The binder covered a patch that the target built from separate parts of its chain: the loop and strand near its start, a second strand and the loop after it, one face of a helix, and the end of another helix with the acidic loop that followed. The patch was chemically mixed, with aromatic rings, histidines, and both acidic and basic side chains. The target was a translational machinery protein from Alphaproteobacteria, shown here as a sequence that may be only one domain of it. The binder was a minibinder of 85 residues.

All structures and binding outcomes below were computed by models; none was measured in an experiment.

Target sequence: MSGHFHAVVWIDHHEARVFHFSASEADTIVVHPKDPVRHIHHKANSIGSGHASEDQEFLQNVTNALADAGAILVTGPANEKNVLVNHIAQHAPALKAKIQGVETLGHPTDGEVLALARKFFWEDHQEPPRVS

Starting binder, the first reference: SLVARYFARLRRSSLEEIRREAARLERIADRLGLSRKYTVLRSFIAEVRAGRLSRRQIEDGLDMYRAMPRRRDSPLFRAIERELR

Co-folded model of the target and the binder:
Amino acid sequence: MSGHFHAVVWIDHHEARVFHFSASEADTIVVHPKDPVRHIHHKANSIGSGHASEDQEFLQNVTNALADAGAILVTGPANEKNVLVNHIAQHAPALKAKIQGVETLGHPTDGEVLALARKFFWEDHQEPPRVS
Amino acid sequence: SLVARYFARLRRSSLEEIRREAARLERIADRLGLSRKYTVLRSFIAEVRAGRLSRRQIEDGLDMYRAMPRRRDSPLFRAIERELR
Repeated sequence: MSGHFHAVVWIDHHEARVFHFSASEADTIVVHPKDPVRHIHHKANSIGSGHASEDQEFLQNVTNALADAGAILVTGPANEKNVLVNHIAQHAPALKAKIQGVETLGHPTDGEVLALARKFFWEDHQEPPRVS
Repeated sequence: SLVARYFARLRRSSLEEIRREAARLERIADRLGLSRKYTVLRSFIAEVRAGRLSRRQIEDGLDMYRAMPRRRDSPLFRAIERELR
């Protein structure tokens, strides 16, 4: 259980790196999907239901790694960040309300993710929708 | 600065006092119409008021806002400074 209020995640289809952080410190949690390899035994007529279940388990594990945060920035290079946000909205709506932004970010170092996140939470450039 | 010392004092205060001050900060933000620009601060205040944060999480959040660069450009921090004088 993290003692930090702020968190950022960088997520793609290979991994999620979750940081619970302060101005000077960070705790890192890395989440991976389950083993993707069964190429030797893959059947052509298999439907991919096992993969869909593994994708949901990955997203749920990322959700659990974020669960203690009070403010969350979601980042990633491509669509997986949007898939995560949708998963959180469906399965943890109270946590969805804590997502303060979704940012596109290429393949960064951990330090680059942390620098972006600290800047994001320090700066006055979030303008949420006026009326819901 | 007065605002930095204010947050440092809150960091050392009882949870009851921190919750009272969180309510005061929310009212200041409302009066200034700043909630759009400081949504994260209001989320922090709401979690503090609800009692859902540990003492360490509260200290961590206060330290984050104490370390904010260019806080003198913030309308909220200027309003807090004005009230402290």

On the target, the first loop and strand ran through Gly3, His4, Phe5 and His6, with Phe21, Ser22, Ala23 and Glu25 nearby. Lys98 and Gln100 lay on one helix, and Arg118, Phe121 and Trp122 on another, which led into Glu123 and Asp124. The binder met them with helices 3 and 4 and the loops beside them. Each candidate carried one mutation and was compared with the reference, the best design up to that point.

## Candidate 1: arginine in place of Asp60

This helix 4 mutation gave stronger predicted binding, and the candidate became the reference. The binder's Asp60 had hydrogen-bonded to the target's His4 and, through its side chain, to the backbone of Phe5. Arg60 instead reached the backbone of Ser2, packed against His4 and Ser22, and formed a salt bridge with Glu25. Swapping a negative charge for a positive one near acidic Glu25 probably helped.

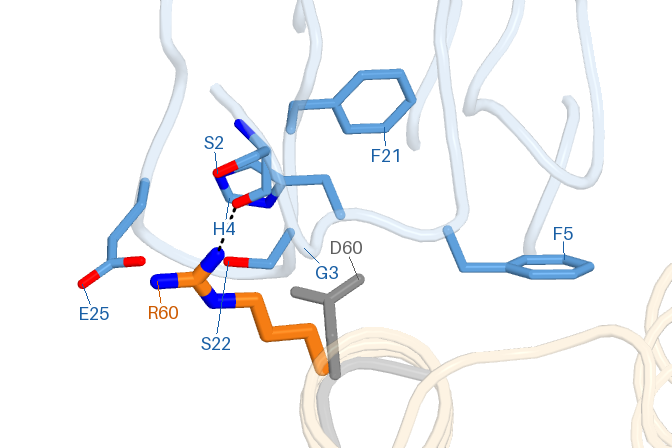
Arginine in place of Asp60 near the target's His4, Ser22 and Glu25, with the old side chain in gray, the new one in orange and the target's residues in blue. Throughout, dashed lines are the polar contacts of just the one model drawn; the text follows the consensus of the predictions, so the two can differ.

## Candidate 2: valine in place of Met64

Also on helix 4, this mutation was predicted to weaken binding greatly, so the reference stayed. Met64 had packed among the target's His6, Phe21, Ala23, Arg118 and Trp122, and its backbone hydrogen-bonded to Trp122. With Val64 the model gave no placement it could trust. The shorter side chain may have filled this pocket poorly.

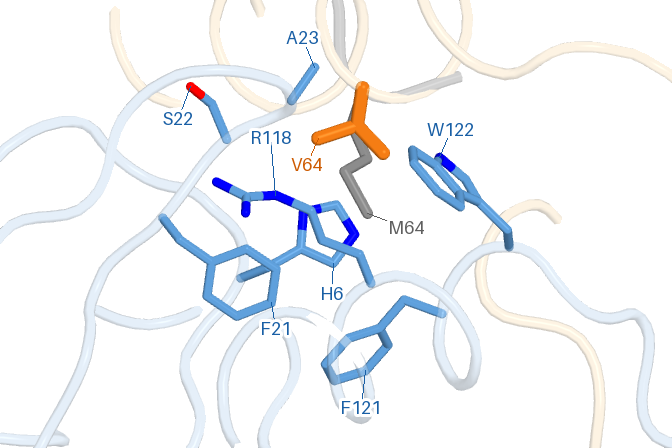
Valine in place of Met64, laid onto the earlier design's pose, near the target's His6, Phe21, Arg118 and Trp122.

## Candidate 3: lysine in place of Met64

Computed binding went down sharply, and the reference was kept. The same Met64 contacts were at stake, and again no reliable pose emerged. Lysine is long like methionine but charged, which probably suited neither the aromatic rings of Phe21 and Trp122 nor the positive charge of Arg118.

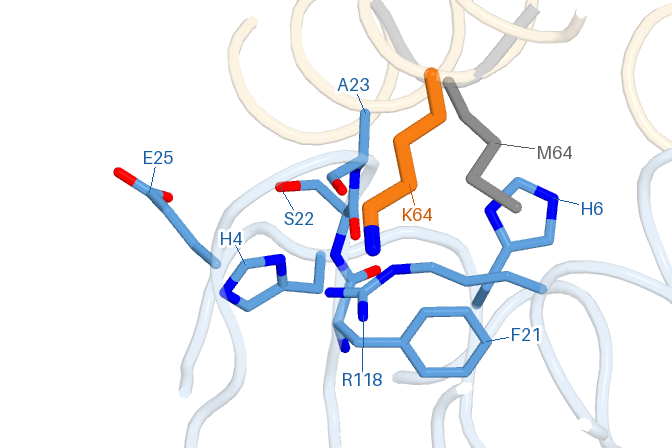
Lysine in place of Met64, laid onto the earlier design's pose, near the target's His6, Phe21 and Arg118.

## Candidate 4: arginine in place of Glu47

Predicted binding was weaker with this helix 3 mutation, and the reference did not change. Glu47 had packed against the target's Phe5. Arg47 kept that contact but also lay against Lys98, putting two positive charges close together. Their repulsion is a likely reason for the loss.

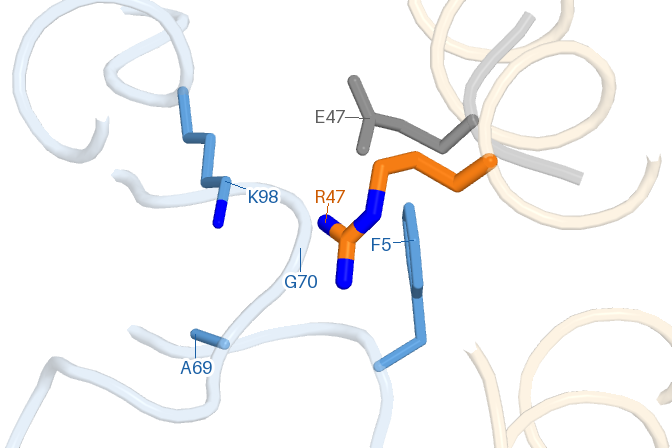
Arginine in place of Glu47 near the target's Phe5 and Lys98.

## Candidate 5: glutamate in place of Val40

This loop mutation was predicted to weaken binding by a wide margin; the reference stood. Val40 had packed on the target's Phe121, a contact between two nonpolar side chains. For Glu40 the model could not settle on a dependable arrangement, perhaps because a charged group was a poor partner for that ring.

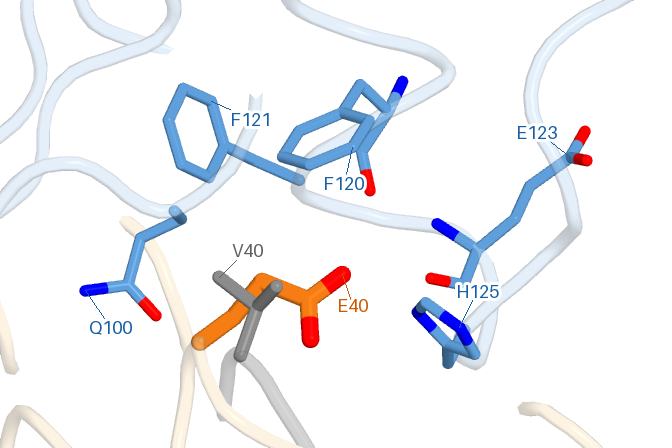
Glutamate in place of Val40 near the target's Gln100, Phe121 and Glu123.

## Candidate 6: leucine in place of Arg60

At the position changed in the first candidate, leucine made predicted binding weaker, and Arg60 stayed in the reference. Leu60 packed on the target's Gly3 and His4 but lost the salt bridge with Glu25 and the hydrogen bond to the backbone of Ser2. Nearby, Gln57 lost its backbone pairing with Gly3 and its side-chain hydrogen bond to the backbone of His4, and Tyr38 no longer packed on Glu127. An uncharged side chain could not answer Glu25, which probably contributed.

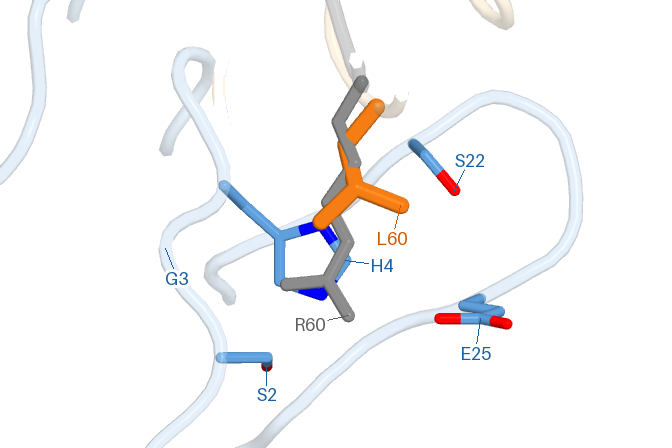
Leucine in place of Arg60 near the target's Gly3, His4 and Glu25.

## Candidate 7: tryptophan in place of Glu47

Computed binding dropped by a large amount, leaving the reference as it was. Glu47 had packed on the target's Phe5, close to Lys98. Tryptophan might have been expected to stack with the phenylalanine, yet the predicted complex was too uncertain to interpret. Its bulk, or the loss of a negative charge near Lys98, may have been to blame.

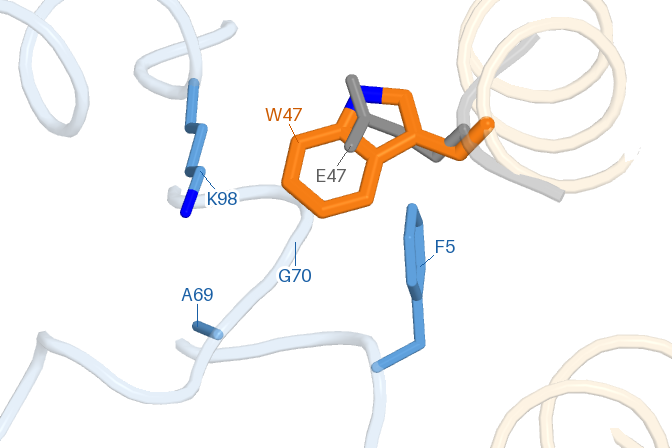
Tryptophan in place of Glu47 near the target's Phe5 and Lys98.

## Candidate 8: glutamine in place of Arg60

Much weaker binding was predicted, and Arg60 was retained. It had offered a salt bridge to the target's Glu25, a hydrogen bond to the backbone of Ser2, and packing on His4 and Ser22. Glutamine is polar but neutral, and the model found no convincing pose for it. As with leucine, the missing positive charge is a plausible cause.

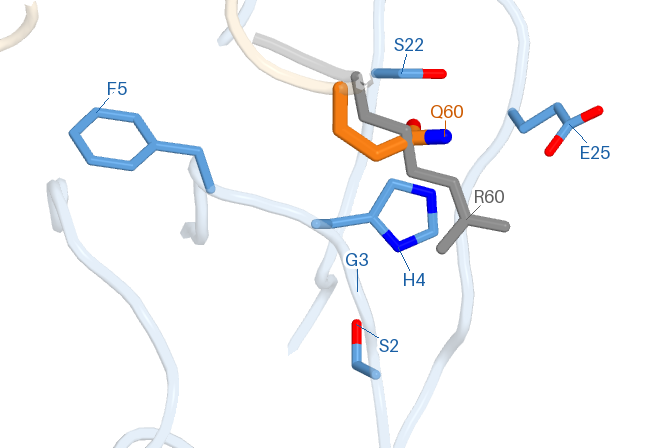
Glutamine in place of Arg60 near the target's Ser2, His4 and Glu25.

## Candidate 9: tyrosine in place of Gln57

This helix 4 mutation was predicted to weaken binding greatly, and the reference was unchanged. Gln57 had packed on the target's Gly3 and His4, paired with Gly3 backbone to backbone, and used its side chain to hydrogen-bond to the backbones of His4 and Asp68. No trustworthy pose was found for Tyr57, whose bulky ring may not have fitted the space glutamine occupied.

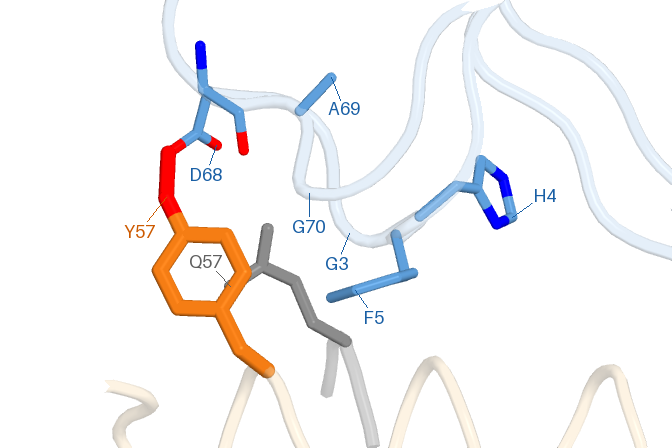
Tyrosine in place of Gln57 near the target's Gly3, His4 and Asp68.

## Candidate 10: histidine in place of Phe44

On helix 3, this mutation sent computed binding down steeply; the reference was kept. Phe44 had packed on the target's Phe5, ring against ring. Histidine is also aromatic but smaller and more polar, which may explain why the model lost confidence in the complex.

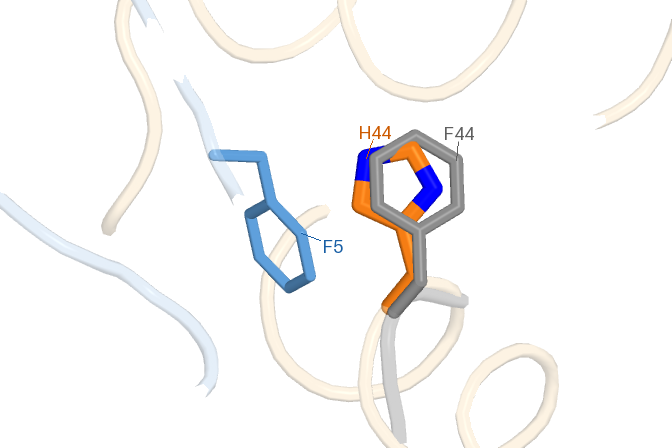
Histidine in place of Phe44, laid onto the earlier design's pose, near the target's Phe5.

## Candidate 11: leucine in place of Gln57

Predicted binding was far weaker, and Gln57 remained in the reference. Leucine is close to glutamine in size but cannot make side-chain hydrogen bonds, so those to the target's His4 and Asp68 backbones had no replacement. That loss probably mattered, though without a confident pose the new contacts could not be read.

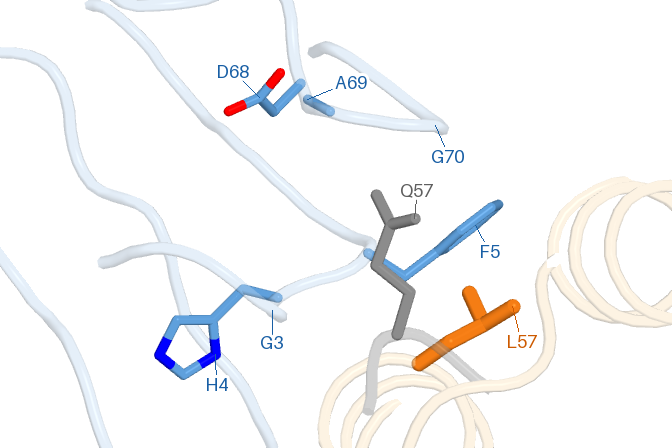
Leucine in place of Gln57, laid onto the earlier design's pose, near the target's Gly3, His4 and Asp68.

## Candidate 12: arginine in place of Thr39

This loop mutation was predicted to strengthen binding, and the candidate became the new reference, now with Arg39 and Arg60. Thr39 had made only slight contact with the target's Asp124 and His125. The pose shifted, and the backbones of Arg39, Tyr38 and Val40 all hydrogen-bonded to Asp124. Tyr38 also packed there, giving up its pairing with His125 and its packing on Gln126 and Glu127. A positive charge may suit this acidic stretch, although Arg39 showed no salt bridge here.

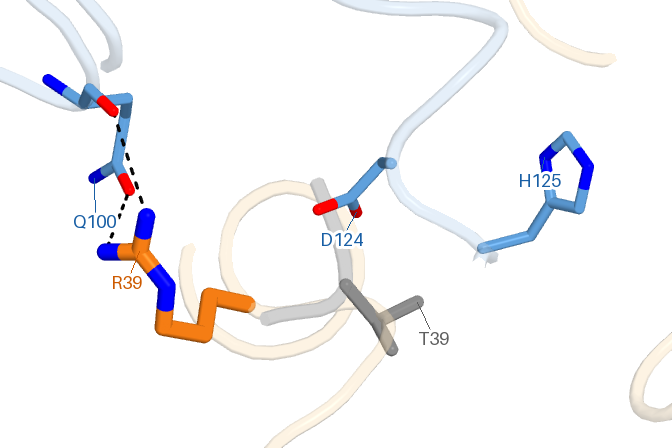
Arginine in place of Thr39 near the target's Gln100, Asp124 and His125.

## Candidate 13: proline in place of Arg60

Binding was predicted to be much weaker, so the reference stayed. Arg60 had by then packed on the target's Gly3, His4 and Ser22, hydrogen-bonded to the backbone of Gly3, and kept its salt bridge with Glu25. Pro60 retained only the His4 packing. Gln57 lost its packing on Gly3 and its hydrogen bond to the His4 backbone, and Leu41 lost a backbone hydrogen bond to Asp124. Proline carries no charge to meet Glu25, and it tends to disturb helices.

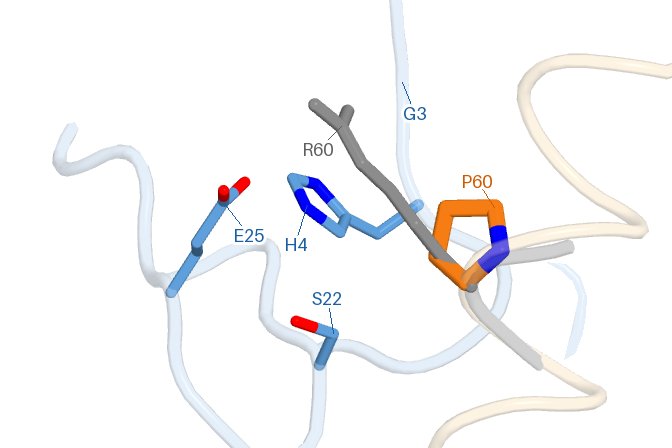
Proline in place of Arg60 near the target's Gly3, His4, Ser22 and Glu25.

## Candidate 14: tryptophan in place of Met64

Computed binding fell a long way, and Met64 was kept. Here the model did show contacts, and Trp64 made more of them: it still packed on the target's His6, Phe21, Ser22, Ala23 and Trp122, and added Arg118 and Phe121. But the backbone hydrogen bond to Trp122 disappeared, and Arg60 lost its hydrogen bond to the Gly3 backbone and its packing on Ser22. The larger side chain may have crowded the site.

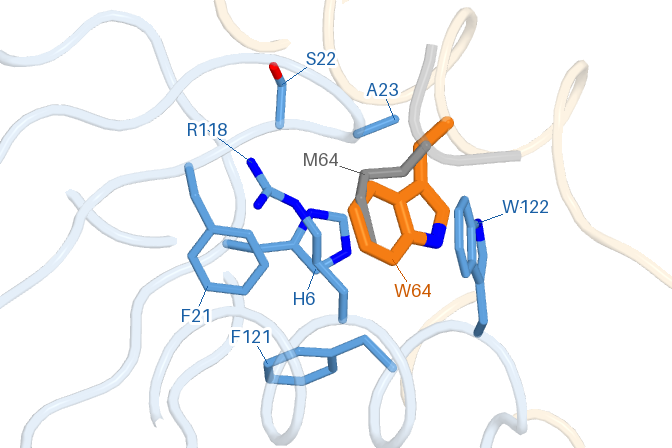
Tryptophan in place of Met64 near the target's His6, Phe21, Arg118 and Trp122.

## Candidate 15: arginine in place of Phe44

Much weaker binding was predicted for this mutation, and the reference held. Phe44's packing on the target's Phe5 was again the contact at risk, and the model offered no firm pose for Arg44. A charged side chain was probably a poor substitute for a nonpolar ring.

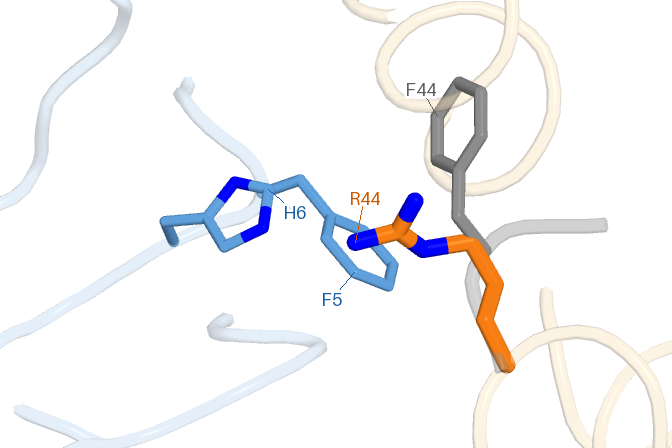
Arginine in place of Phe44 near the target's Phe5 and His6.

## Candidate 16: phenylalanine in place of Arg36

Predicted binding was weaker with this loop mutation, and the reference did not change. Arg36 had only grazed the target's Pro128, and Phe36 made no lasting contact. The visible loss was at Tyr38, which gave up its backbone pairing with Asp124 and its packing there. Why a change at position 36 did this is not clear from the contacts.

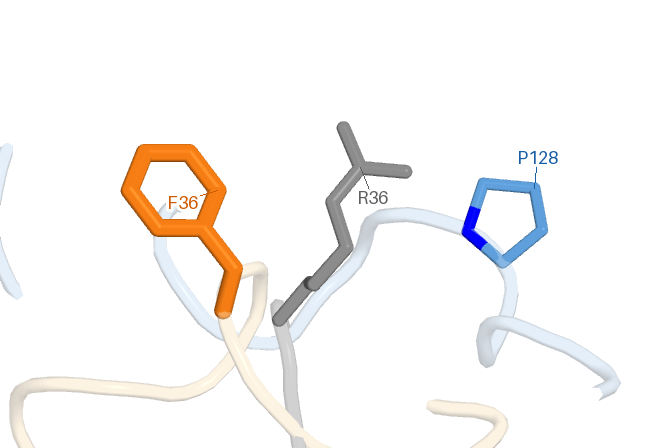
Phenylalanine in place of Arg36 near the target's Pro128.

## Candidate 17: glutamate in place of Arg71

This loop mutation was predicted to weaken binding, and the reference was retained. Neither Arg71 nor Glu71 held a steady contact with the target. Elsewhere, Tyr38's backbone pairing with Asp124 shrank to a single hydrogen bond, Val40 stopped packing on Asp124, and Leu41 lost its backbone hydrogen bond to that residue. Met64 gained packing on Arg118. The contacts do not show how position 71 caused the result.

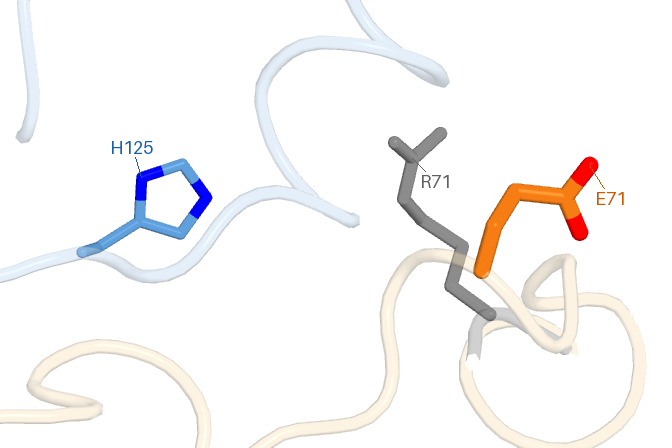
Glutamate in place of Arg71 near the target's His125.

## Candidate 18: arginine in place of Gln57

Computed binding went down by a large amount, and Gln57 stayed. It had packed on the target's Gly3 and His4 and hydrogen-bonded through its side chain to the backbones of His4 and Asp68. Arginine can also hydrogen-bond, but it is longer and charged, which may be why no reliable pose appeared.

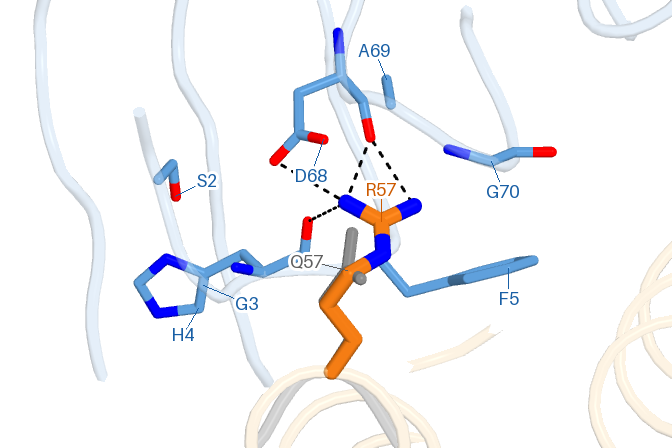
Arginine in place of Gln57 near the target's Gly3, His4 and Asp68.

## Candidate 19: proline in place of Ser43

This helix 3 mutation gave stronger predicted binding, and the candidate became the reference. Ser43 had made only faint contact with the target's Phe5 and Gly70, whereas Pro43 packed on Gln100. The pose shifted too: Arg39 now packed on Phe120, and Val40 moved from Gln100 and Phe121 to Trp122. Against that, Tyr38 lost its backbone pairing with Asp124, and Arg52 came close to the like charge of Lys98. With gains and losses mixed, the contacts do not fully explain the improvement.

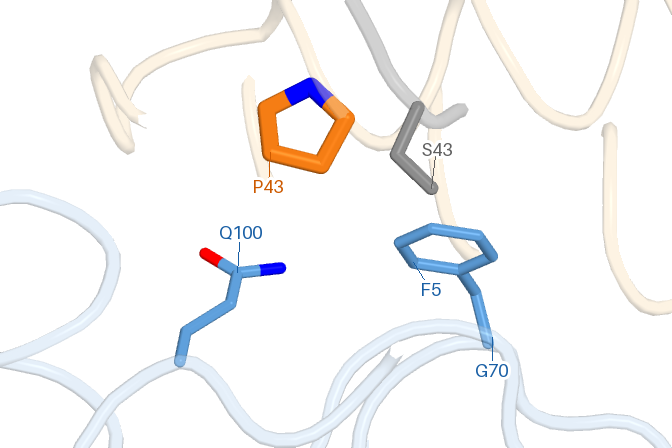
Proline in place of Ser43 near the target's Phe5, Gly70 and Gln100.

## The best design

The last reference was the best design overall, with Arg39, Pro43 and Arg60. Its predicted binding was much stronger than the starting binder's, and its modelled interface was confident. Arg39 now formed a salt bridge with the target's Glu123, and Arg60 kept its own with Glu25.

Final binder: SLVARYFARLRRSSLEEIRREAARLERIADRLGLSRKYRVLRPFIAEVRAGRLSRRQIERGLDMYRAMPRRRDSPLFRAIERELR

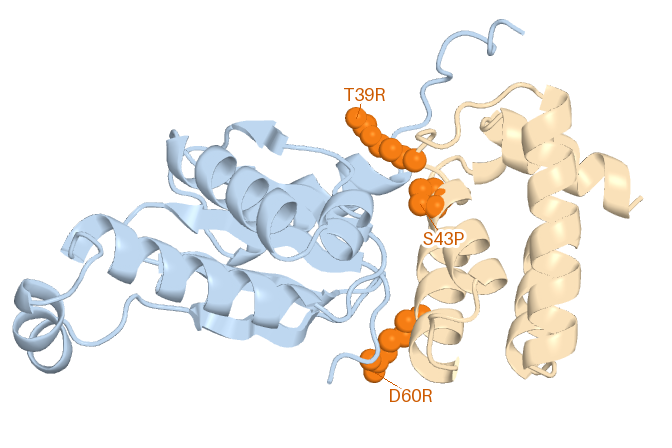
The whole final complex, with the target in pale blue, the binder in pale orange and the side chains that differ from the starting design as orange spheres.

## What this target wants from a binder

The predictions favored a positive charge at position 60, facing Glu25: arginine did better than aspartate, leucine, glutamine or proline. Position 64 favored methionine, a flexible nonpolar side chain of middling size; valine, lysine and tryptophan all fared much worse. Position 57 favored glutamine, compact and able to hydrogen-bond to the target's backbone, over tyrosine, leucine and arginine.

Against Phe5, position 44 favored phenylalanine over histidine or arginine. Position 47 favored glutamate, and a positive charge there risked repulsion from Lys98. Position 40 favored valine over glutamate, the only alternative tried.

Arginine at 39 and proline at 43 were also favored, but each came with a shift in pose, so their own contacts may not be the whole reason. Arg36 and Arg71 were better left alone, for reasons the contacts did not reveal. Leu53, Arg56, Tyr65, Met68 and Pro69 also touched the target in the final model, but they were never varied, so their importance remains untested.